# Reshaping an antibody's loops against a DUF4926 protein

The target is a DUF4926 domain-containing protein from Pseudomonas japonica: MFKEYDVVVAVNSLSDQVFPGCTGVVLLCLDSDHYEVEFVDGDGESLEVLTVSEAALELKEDSGQS

The starting binder is an antibody Fv: VH: EVQLVESGGGLVQPGGSLRLSCAASGFTSSRNGYHWVRQAPGKGLEWVAYINGFEDYISYADSVKGRFTISADTSKNTAYLQMNSLRAEDTAVYYCARGYSSNPLIFDYWGQGTLVTVSS VL: DIQMTQSPSSLSASVGDRVTITCRASQSIDDALAWYQQKPGKAPKLLIYSATTLQSGVPSRFSGSRSGTDFTLTISSLQPEDFATYYCQQPFQNPLTFGQGTKVEIK

Co-folded model of the target and the binder:
Amino acid sequence: MFKEYDVVVAVNSLSDQVFPGCTGVVLLCLDSDHYEVEFVDGDGESLEVLTVSEAALELKEDSGQS
Amino acid sequence: EVQLVESGGGLVQPGGSLRLSCAASGFTSSRNGYHWVRQAPGKGLEWVAYINGFEDYISYADSVKGRFTISADTSKNTAYLQMNSLRAEDTAVYYCARGYSSNPLIFDYWGQGTLVTVSS
Amino acid sequence: DIQMTQSPSSLSASVGDRVTITCRASQSIDDALAWYQQKPGKAPKLLIYSATTLQSGVPSRFSGSRSGTDFTLTISSLQPEDFATYYCQQPFQNPLTFGQGTKVEIK
């Protein structure tokens, strides 16, 4: 399970702009397995905010929250 | 006008190493990544490796993990595949491919391929 | 990993025939499917992406469709230049995977 402000990476194609390897930050934990994630490009600019399942994400950096 | 040109293929013994290069020219997008796709003689296509256009995401097929390394040099518009611990089953034509400008995982541009033969 | 199962592995057809090739994904990949044509000694050429969208310059006799995890490439009236091997590919998740190919032969 992910926490708010975890840094994640997409492992599926999620949109016309978000593909495997795209970095995102968890903004909200919606359900037990769904999250609102802001995906960014290599320069850190926002690409999209998407609602995605846990299965479509991998943890890149723990936010440090408990 | 868009071209991908592979080089560096050849004959090598099992356990040996080769480095493949893919020189890109004529692309209008500055941030496309690179793929390597191989095809053993008389066989189908097998995806090998990917590096994204920002060089911060790399992925490999399980069959090559730990032995092959993909890299890119943006200043030279060139991608590389370092192949170590080569095996007979690595014998194939190796294609360099680039993704469609809006989708980096679809291969609308391919090189001509370079043959790697791993044999005693 | 997502397996792409293509059928048939080969077929024989005459010029003017309607040809249908199918590709099944082992799990949902939405519309994320591409079709390629490969002639002997040549690199593959992209025909269709997003399951149904023709790549620029591809003749309109080629079409793609989807039903769930089943995808179909159709050539409405086969031409001499269409004798080739066809591959499907999922661009949905790494590792990227291809079907095993379908060889379309004359006769």
């Amino acid at each position: 399970m992910f926490k708010e402000y975890d840094v994640v990476v997409a492992v599926n194609s999620l949109s016309d702009q978000v593909f495997p390897g795209c970095t995102g930050v968890v903004l909200l934990c919606l359900d037990s397995d769904h999250y609102e994630v802001e995906f960014v490009d290599g320069d850190g600019e926002s690409l999209e905010v998407l609602t995605v399942s846990e299965a479509a994400l991998e943890l890149k950096e723990d936010s440090g929250q408990s | 006008e868009v071209q991908l040109v592979e080089s560096g293929g050849g004959l090598v013994q099992p356990g040996g190493s080769l480095r493949l290069s893919c020189a890109a020219s004529g692309f209008t997008s500055s941030r496309n990544g690179y793929h390597w796709v191989r095809q053993a003689p008389g066989k189908g296509l097998e995806w090998v490796a990917y590096i994204n256009g920002f060089e911060d995401y790399i992925s490999y097929a399980d069959s090559v993990k730990g032995r092959f390394t993909i890299s890119a040099d943006t200043s030279k518009n060139t991608a590389y595949l370092q192949m170590n611990s080569l095996r007979a089953e690595d014998t194939a034509v190796y294609y360099c491919a680039r993704g469609y400008s809006s989708n980096p995982l679809i291969f609308d541009y391919w090189g001509q391929g370079t043959l790697v033969t791993v044999s005693s | 990993d997502i397996q792409m199962t293509q059928s048939p592995s080969s077929l024989s057809a005459s010029v003017g025939d309607r040809v249908t090739i199918t590709c099944r994904a082992s799990q949902s990949i939405d519309d994320a499917l591409a079709w390629y044509q490969q002639k002997p000694g040549k690199a593959p050429k992209l025909l269709i992406y997003s399951a149904t969208t023709l790549q620029s310059g591809v003749p309109s006799r080629f079409s793609g469709s989807r039903s769930g995890t089943d995808f179909t490439l159709t050539i409405s009236s086969l031409q001499p230049e269409d004798f080739a091997t066809y591959y499907c590919q999922q661009p949905f998740q790494n590792p990227l995977t291809f079907g095993q190919g379908t060889k379309v032969e004359i006769k």

The site takes in target loop residues Val11 through Gln17, Phe19, Pro20, Asp41 and Gly42, along with strand residues Gly21, Cys22 and Leu47. Numbering runs sequentially along each chain and follows no antibody scheme.

All structures and binding effects here are model predictions, not laboratory findings. Each candidate is built on and compared with the reference, the best design up to that point. The first reference is the starting Fv, which the model cannot place on the target with confidence.

1. Light-chain p.Phe92Leu has an unfavorable predicted effect on binding. The change trades an aromatic ring in CDR-L3 for a smaller aliphatic side chain. Neither version settles into a reliable pose, so contacts cannot explain the drop. Phe92 stays.

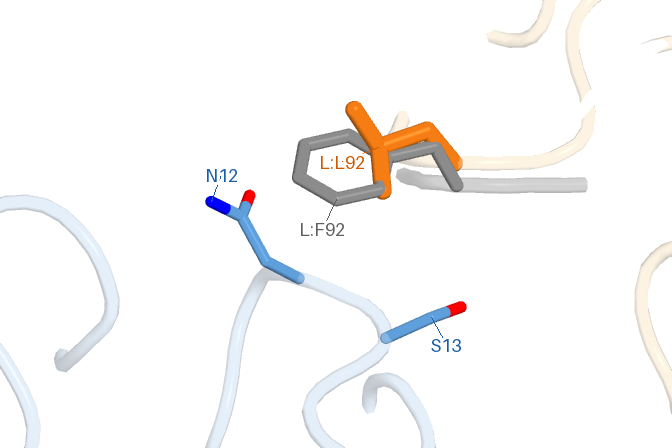
Light-chain p.Phe92Leu near target Asn12 and Ser13, with the old side chain in gray, the new one in orange and target residues in blue. Here and below, any dashes link polar atoms that lie close in one sampled model; a bond that most other predictions lack is treated as absent in the text.

2. With heavy-chain p.Ser102Asp, the binder is expected to bind about as tightly as before. A negative charge enters CDR-H3, but the placement remains uncertain with either residue. The reference is unchanged.

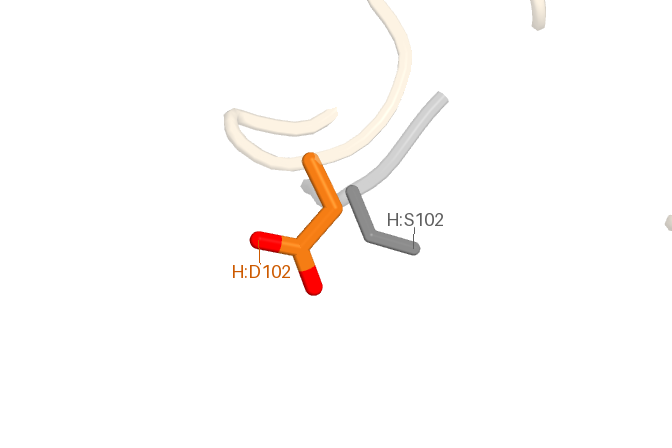
Heavy-chain p.Ser102Asp, with no target residue close enough to draw.

3. Light-chain p.Ala32Trp is flagged for a large predicted affinity gain. With alanine in this CDR-L1 position there is no dependable pose; with tryptophan there is, and the indole lies against target Ser13, Ser15 and Phe19. A broad ring can cover loop surface that a methyl group cannot reach, which probably helps anchor the antibody. This candidate becomes the reference.

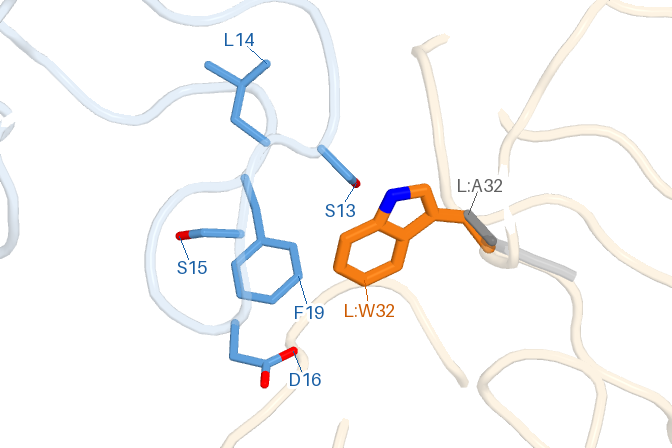
Light-chain p.Ala32Trp with target Ser13, Leu14, Ser15, Asp16 and Phe19.

4. Heavy-chain p.Tyr57Thr likely makes a much looser binder than the reference. In CDR-H2, the tyrosine rests on target Val9, Pro20 and Gly21, and with threonine the model no longer finds a convincing pose. A short, partly polar side chain may be unable to cover this largely nonpolar patch. The change is dropped.

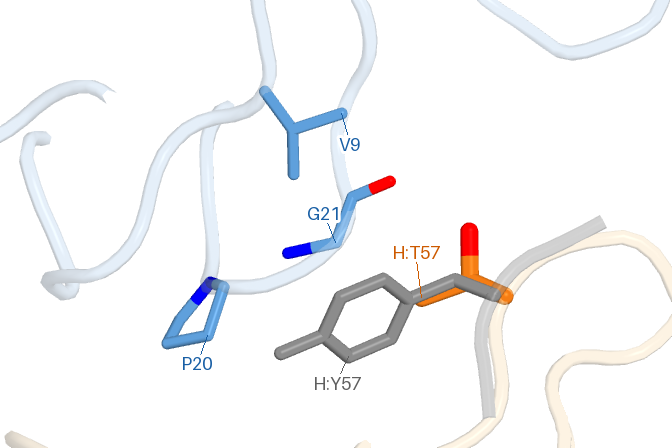
Heavy-chain p.Tyr57Thr laid onto the reference pose, with target Val9, Pro20 and Gly21.

5. With light-chain p.Asn94Arg in place, the target is predicted to be engaged far worse. The CDR-L3 asparagine only grazes target Val11 and Pro20, yet arginine leaves the whole complex without a reliable pose. A long, charged side chain may be hard to accommodate beside these nonpolar residues. Asn94 stays.

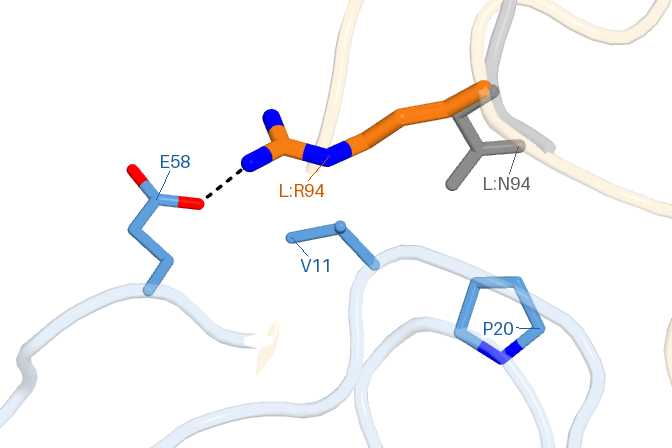
Light-chain p.Asn94Arg with target Val11, Pro20 and Glu58.

6. For light-chain p.Phe92Glu, the modelled effect on binding is unfavorable. Phe92 packs against target Asn12 while its backbone hydrogen-bonds to target Ser13. Glutamate keeps these interactions and adds a hydrogen bond to Asn12, but neighboring light-chain Gln93 loses its own bond to that residue. The apparent result is one hydrogen bond traded for another, at the cost of an aromatic face. The reference holds.

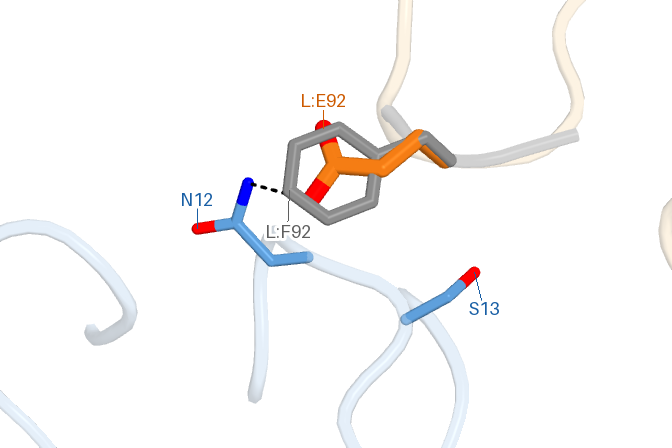
Light-chain p.Phe92Glu with target Asn12 and Ser13.

7. With heavy-chain p.Tyr57Arg, the binder is expected to bind much less tightly. Arginine still touches target Val9 and Gly21, but loses tyrosine's contact with Pro20 and brings a positive charge close to target Lys60. It gains a hydrogen bond to the Gly21 backbone, and light-chain Trp32 gains one to the backbone of target Ser13. Repulsion and poorer nonpolar coverage plausibly outweigh both, and the change is set aside.

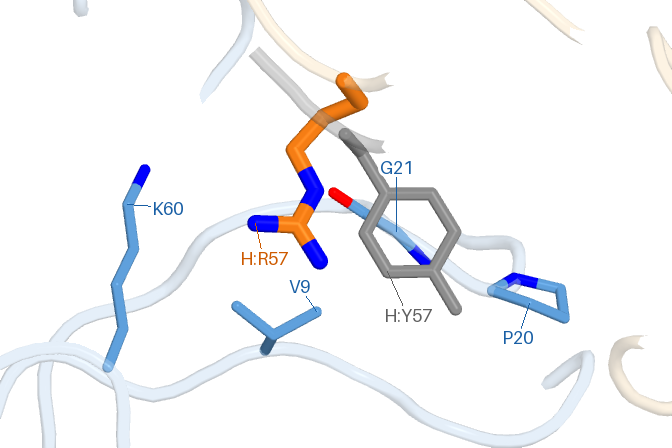
Heavy-chain p.Tyr57Arg with target Val9, Pro20, Gly21 and Lys60.

8. Light-chain p.Phe92Arg is flagged for a large predicted affinity loss. Where phenylalanine sits against target Asn12 and Ser13, arginine yields no trustworthy pose. Leucine, glutamate and arginine all fall short here, suggesting that the flat ring itself matters, beyond being uncharged. Phe92 is kept.

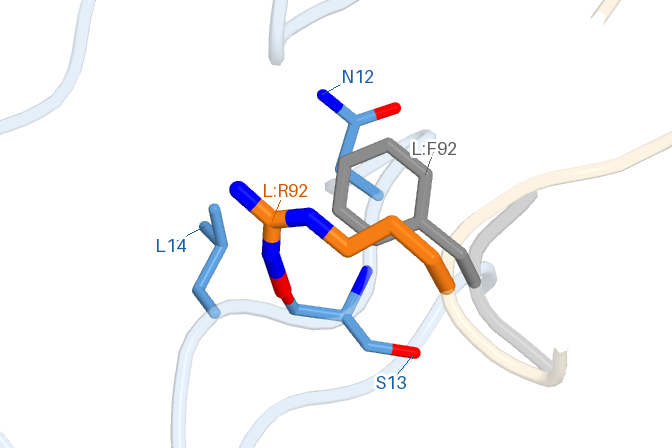
Light-chain p.Phe92Arg with target Asn12, Ser13 and Leu14.

9. Heavy-chain p.Arg31Glu likely leaves binding neither tighter nor looser. The CDR-H1 arginine just brushes target Asp43, and glutamate makes no lasting contact. Reversing a charge near an acidic residue might seem costly, but this position appears too peripheral to matter much. The reference keeps Arg31.

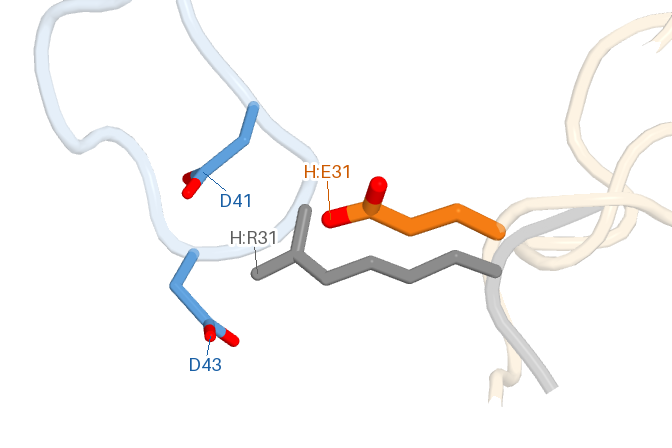
Heavy-chain p.Arg31Glu with target Asp41 and Asp43.

10. With heavy-chain p.Glu55Ile in place, the model has the target engaged better than by the reference. The CDR-H2 glutamate has no consistent partner, whereas isoleucine packs against target Gly21 and Cys22. Nearby, heavy-chain Phe54 exchanges its packing on target Gly42 for a backbone-to-backbone hydrogen bond with it, and heavy-chain Tyr57 loses touch with target Val9. The gain probably comes from replacing an idle charge with useful nonpolar surface, perhaps helped by the loop's adjustment. This is the new reference.

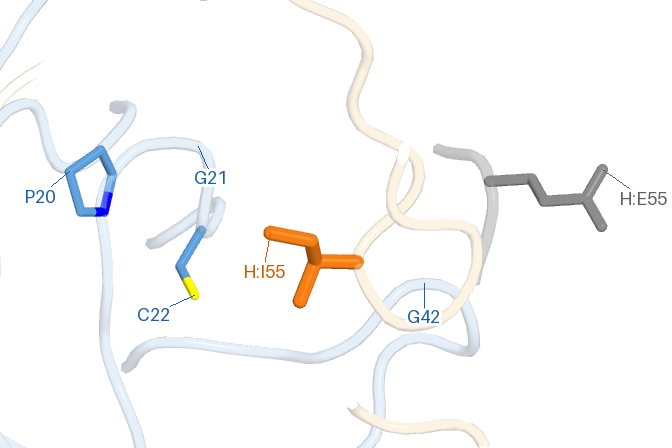
Heavy-chain p.Glu55Ile, with the previous binder laid onto the new pose, beside target Pro20, Gly21, Cys22 and Gly42.

11. For heavy-chain p.Tyr57Leu, the predicted effect on binding is favorable. Tyrosine covers target Pro20 and Gly21, while leucine keeps only Gly21, and the surrounding contacts shift. Heavy-chain Ile55 moves from target Gly21 and Cys22 to Phe19 and Asp41. Heavy-chain Tyr50 also reaches Phe19, as heavy-chain Asn103 leaves it.

Leucine may let CDR-H2 settle around Phe19 while supplying nonpolar bulk that threonine and arginine do not. Those two were tried before Ile55 arrived, so the comparison is imperfect. Leu57 joins the reference.

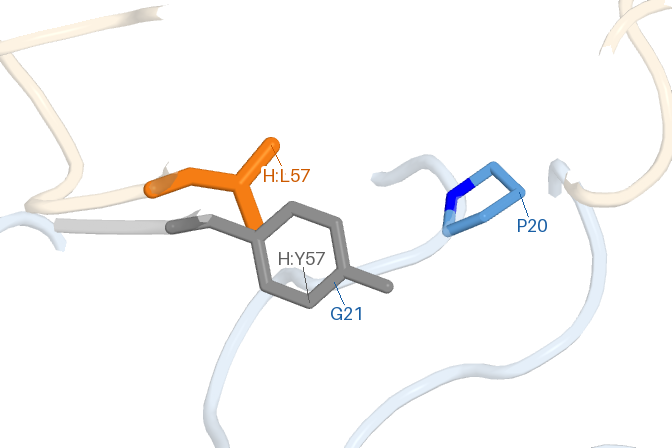
Heavy-chain p.Tyr57Leu with target Pro20 and Gly21.

12. With heavy-chain p.Pro104Leu, the binder is expected to bind far less tightly. Both residues at this CDR-H3 position lean on target Phe19, so the contacts do not account for the loss. Proline restricts the backbone, and it may hold the loop in a shape that suits the target. The change is discarded.

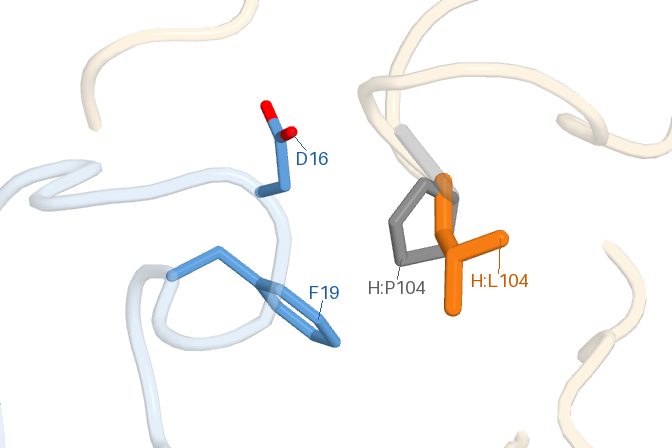
Heavy-chain p.Pro104Leu with target Asp16 and Phe19.

13. Heavy-chain p.Pro104Tyr is flagged for a predicted affinity loss. Tyrosine also preserves the contact with target Phe19. It costs less than leucine despite being larger, so crowding alone is an unlikely explanation. Both results fit a role for proline in shaping the loop, and Pro104 remains.

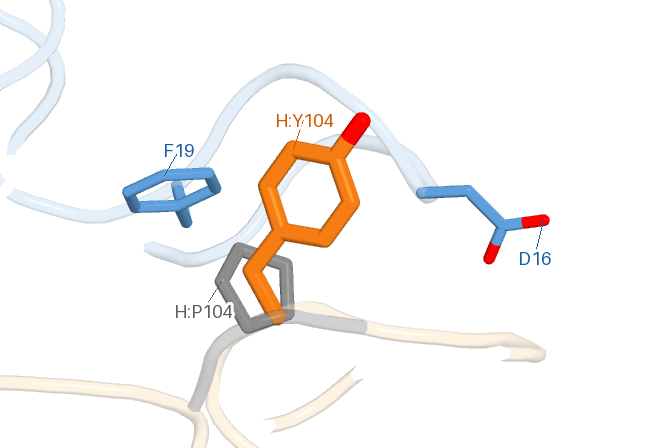
Heavy-chain p.Pro104Tyr with target Asp16 and Phe19.

14. Heavy-chain p.Phe54Leu likely makes a looser binder than the reference. Leucine retains the packing against target Asp41 and the backbone hydrogen bond with Gly42, but no longer reaches Leu47. The longer aromatic side chain seems necessary for that hydrophobic contact. Phe54 stays.

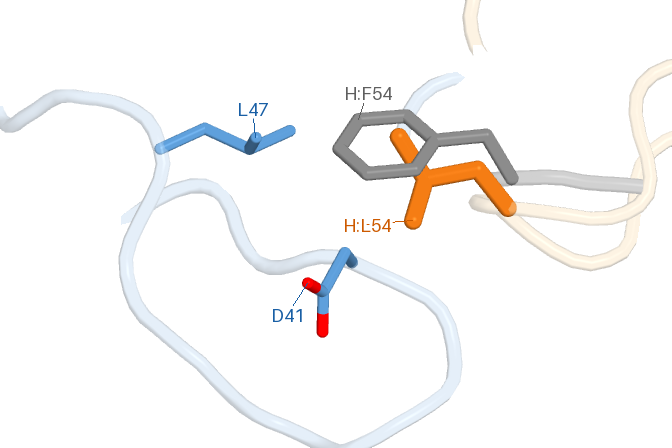
Heavy-chain p.Phe54Leu with target Asp41 and Leu47.

15. With heavy-chain p.Leu105Asp in place, predicted engagement of the target is far worse. The CDR-H3 leucine sits on target Phe19 and Pro20, and with aspartate the pose becomes unreliable. Burying a carboxylate against these nonpolar rings would strip away its water with little in return, a likely cause of the loss. The reference stands.

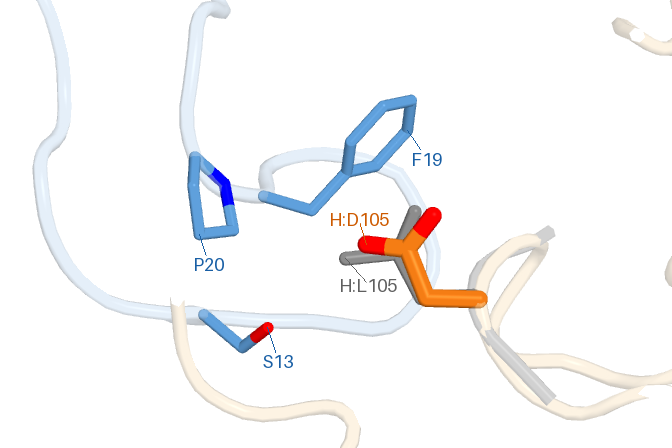
Heavy-chain p.Leu105Asp laid onto the reference pose, with target Ser13, Phe19 and Pro20.

16. For heavy-chain p.Leu105Phe, the computed effect on binding is unfavorable. Phenylalanine keeps leucine's contacts with target Phe19 and Pro20, and heavy-chain Asn103 even gains a hydrogen bond to the backbone of target Ser15. The contacts leave the drop unexplained, though a rigid ring may fit the space less well than branched leucine. Leu105 is retained.

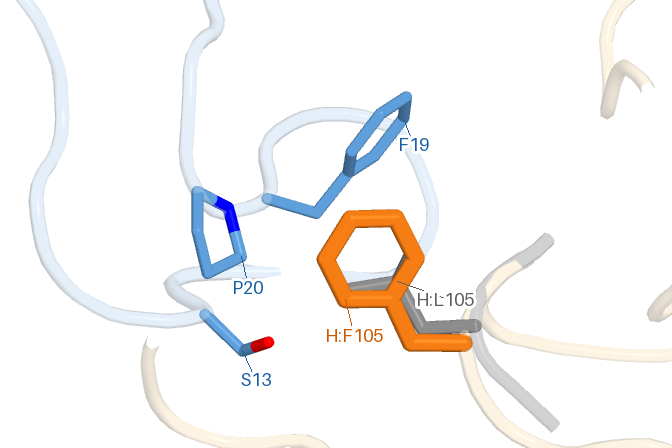
Heavy-chain p.Leu105Phe with target Ser13, Phe19 and Pro20.

The best design overall is candidate 11, which carries light-chain p.Ala32Trp + heavy-chain p.Glu55Ile + heavy-chain p.Tyr57Leu. It is predicted to bind far better than the starting Fv, although the model is only moderately confident in the interface.

Its sequence is: VH: EVQLVESGGGLVQPGGSLRLSCAASGFTSSRNGYHWVRQAPGKGLEWVAYINGFIDLISYADSVKGRFTISADTSKNTAYLQMNSLRAEDTAVYYCARGYSSNPLIFDYWGQGTLVTVSS VL: DIQMTQSPSSLSASVGDRVTITCRASQSIDDWLAWYQQKPGKAPKLLIYSATTLQSGVPSRFSGSRSGTDFTLTISSLQPEDFATYYCQQPFQNPLTFGQGTKVEIK

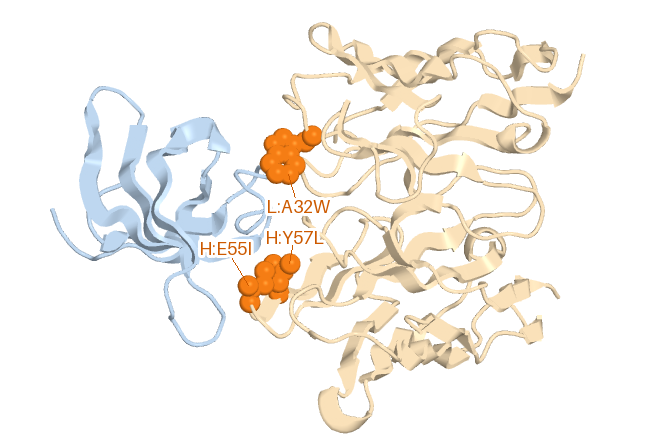
The whole final complex, with the target in pale blue, the binder in pale orange and the side chains that differ from the start as orange spheres.

So what does this target want from a binder? The predictions favor a nonpolar cradle around target Phe19 and Pro20. Heavy-chain Tyr50, Ile55, Pro104 and Leu105 all meet Phe19, with Leu105 also covering Pro20 and Leu57 resting on target Gly21. Medium-sized aliphatic side chains do best among those tried at heavy-chain 55, 57 and 105, and proline does best at 104.

On either side, the predictions favor aromatic rings backed by main-chain hydrogen bonds. Heavy-chain Phe54 spans target Asp41 and Leu47 and bonds to the Gly42 backbone. Light-chain Trp32 covers target Ser13 and Ser15, and light-chain Phe92 lies against Asn12. The backbones of light-chain Pro91 and Phe92 bond to target Ser13, while light-chain Gln93 bonds to Asn12.

The predictions argue against charge at heavy-chain 57 and 105 or light-chain 92, arginine at light-chain 94, and threonine at heavy-chain 57. They also disfavor shrinking either interface phenylalanine to leucine or enlarging heavy-chain Leu105 to phenylalanine. The acidic replacements at heavy-chain 31 and 102 make little difference. Across these candidates, well-fitted nonpolar surface is a better guide to predicted affinity than an extra hydrogen bond.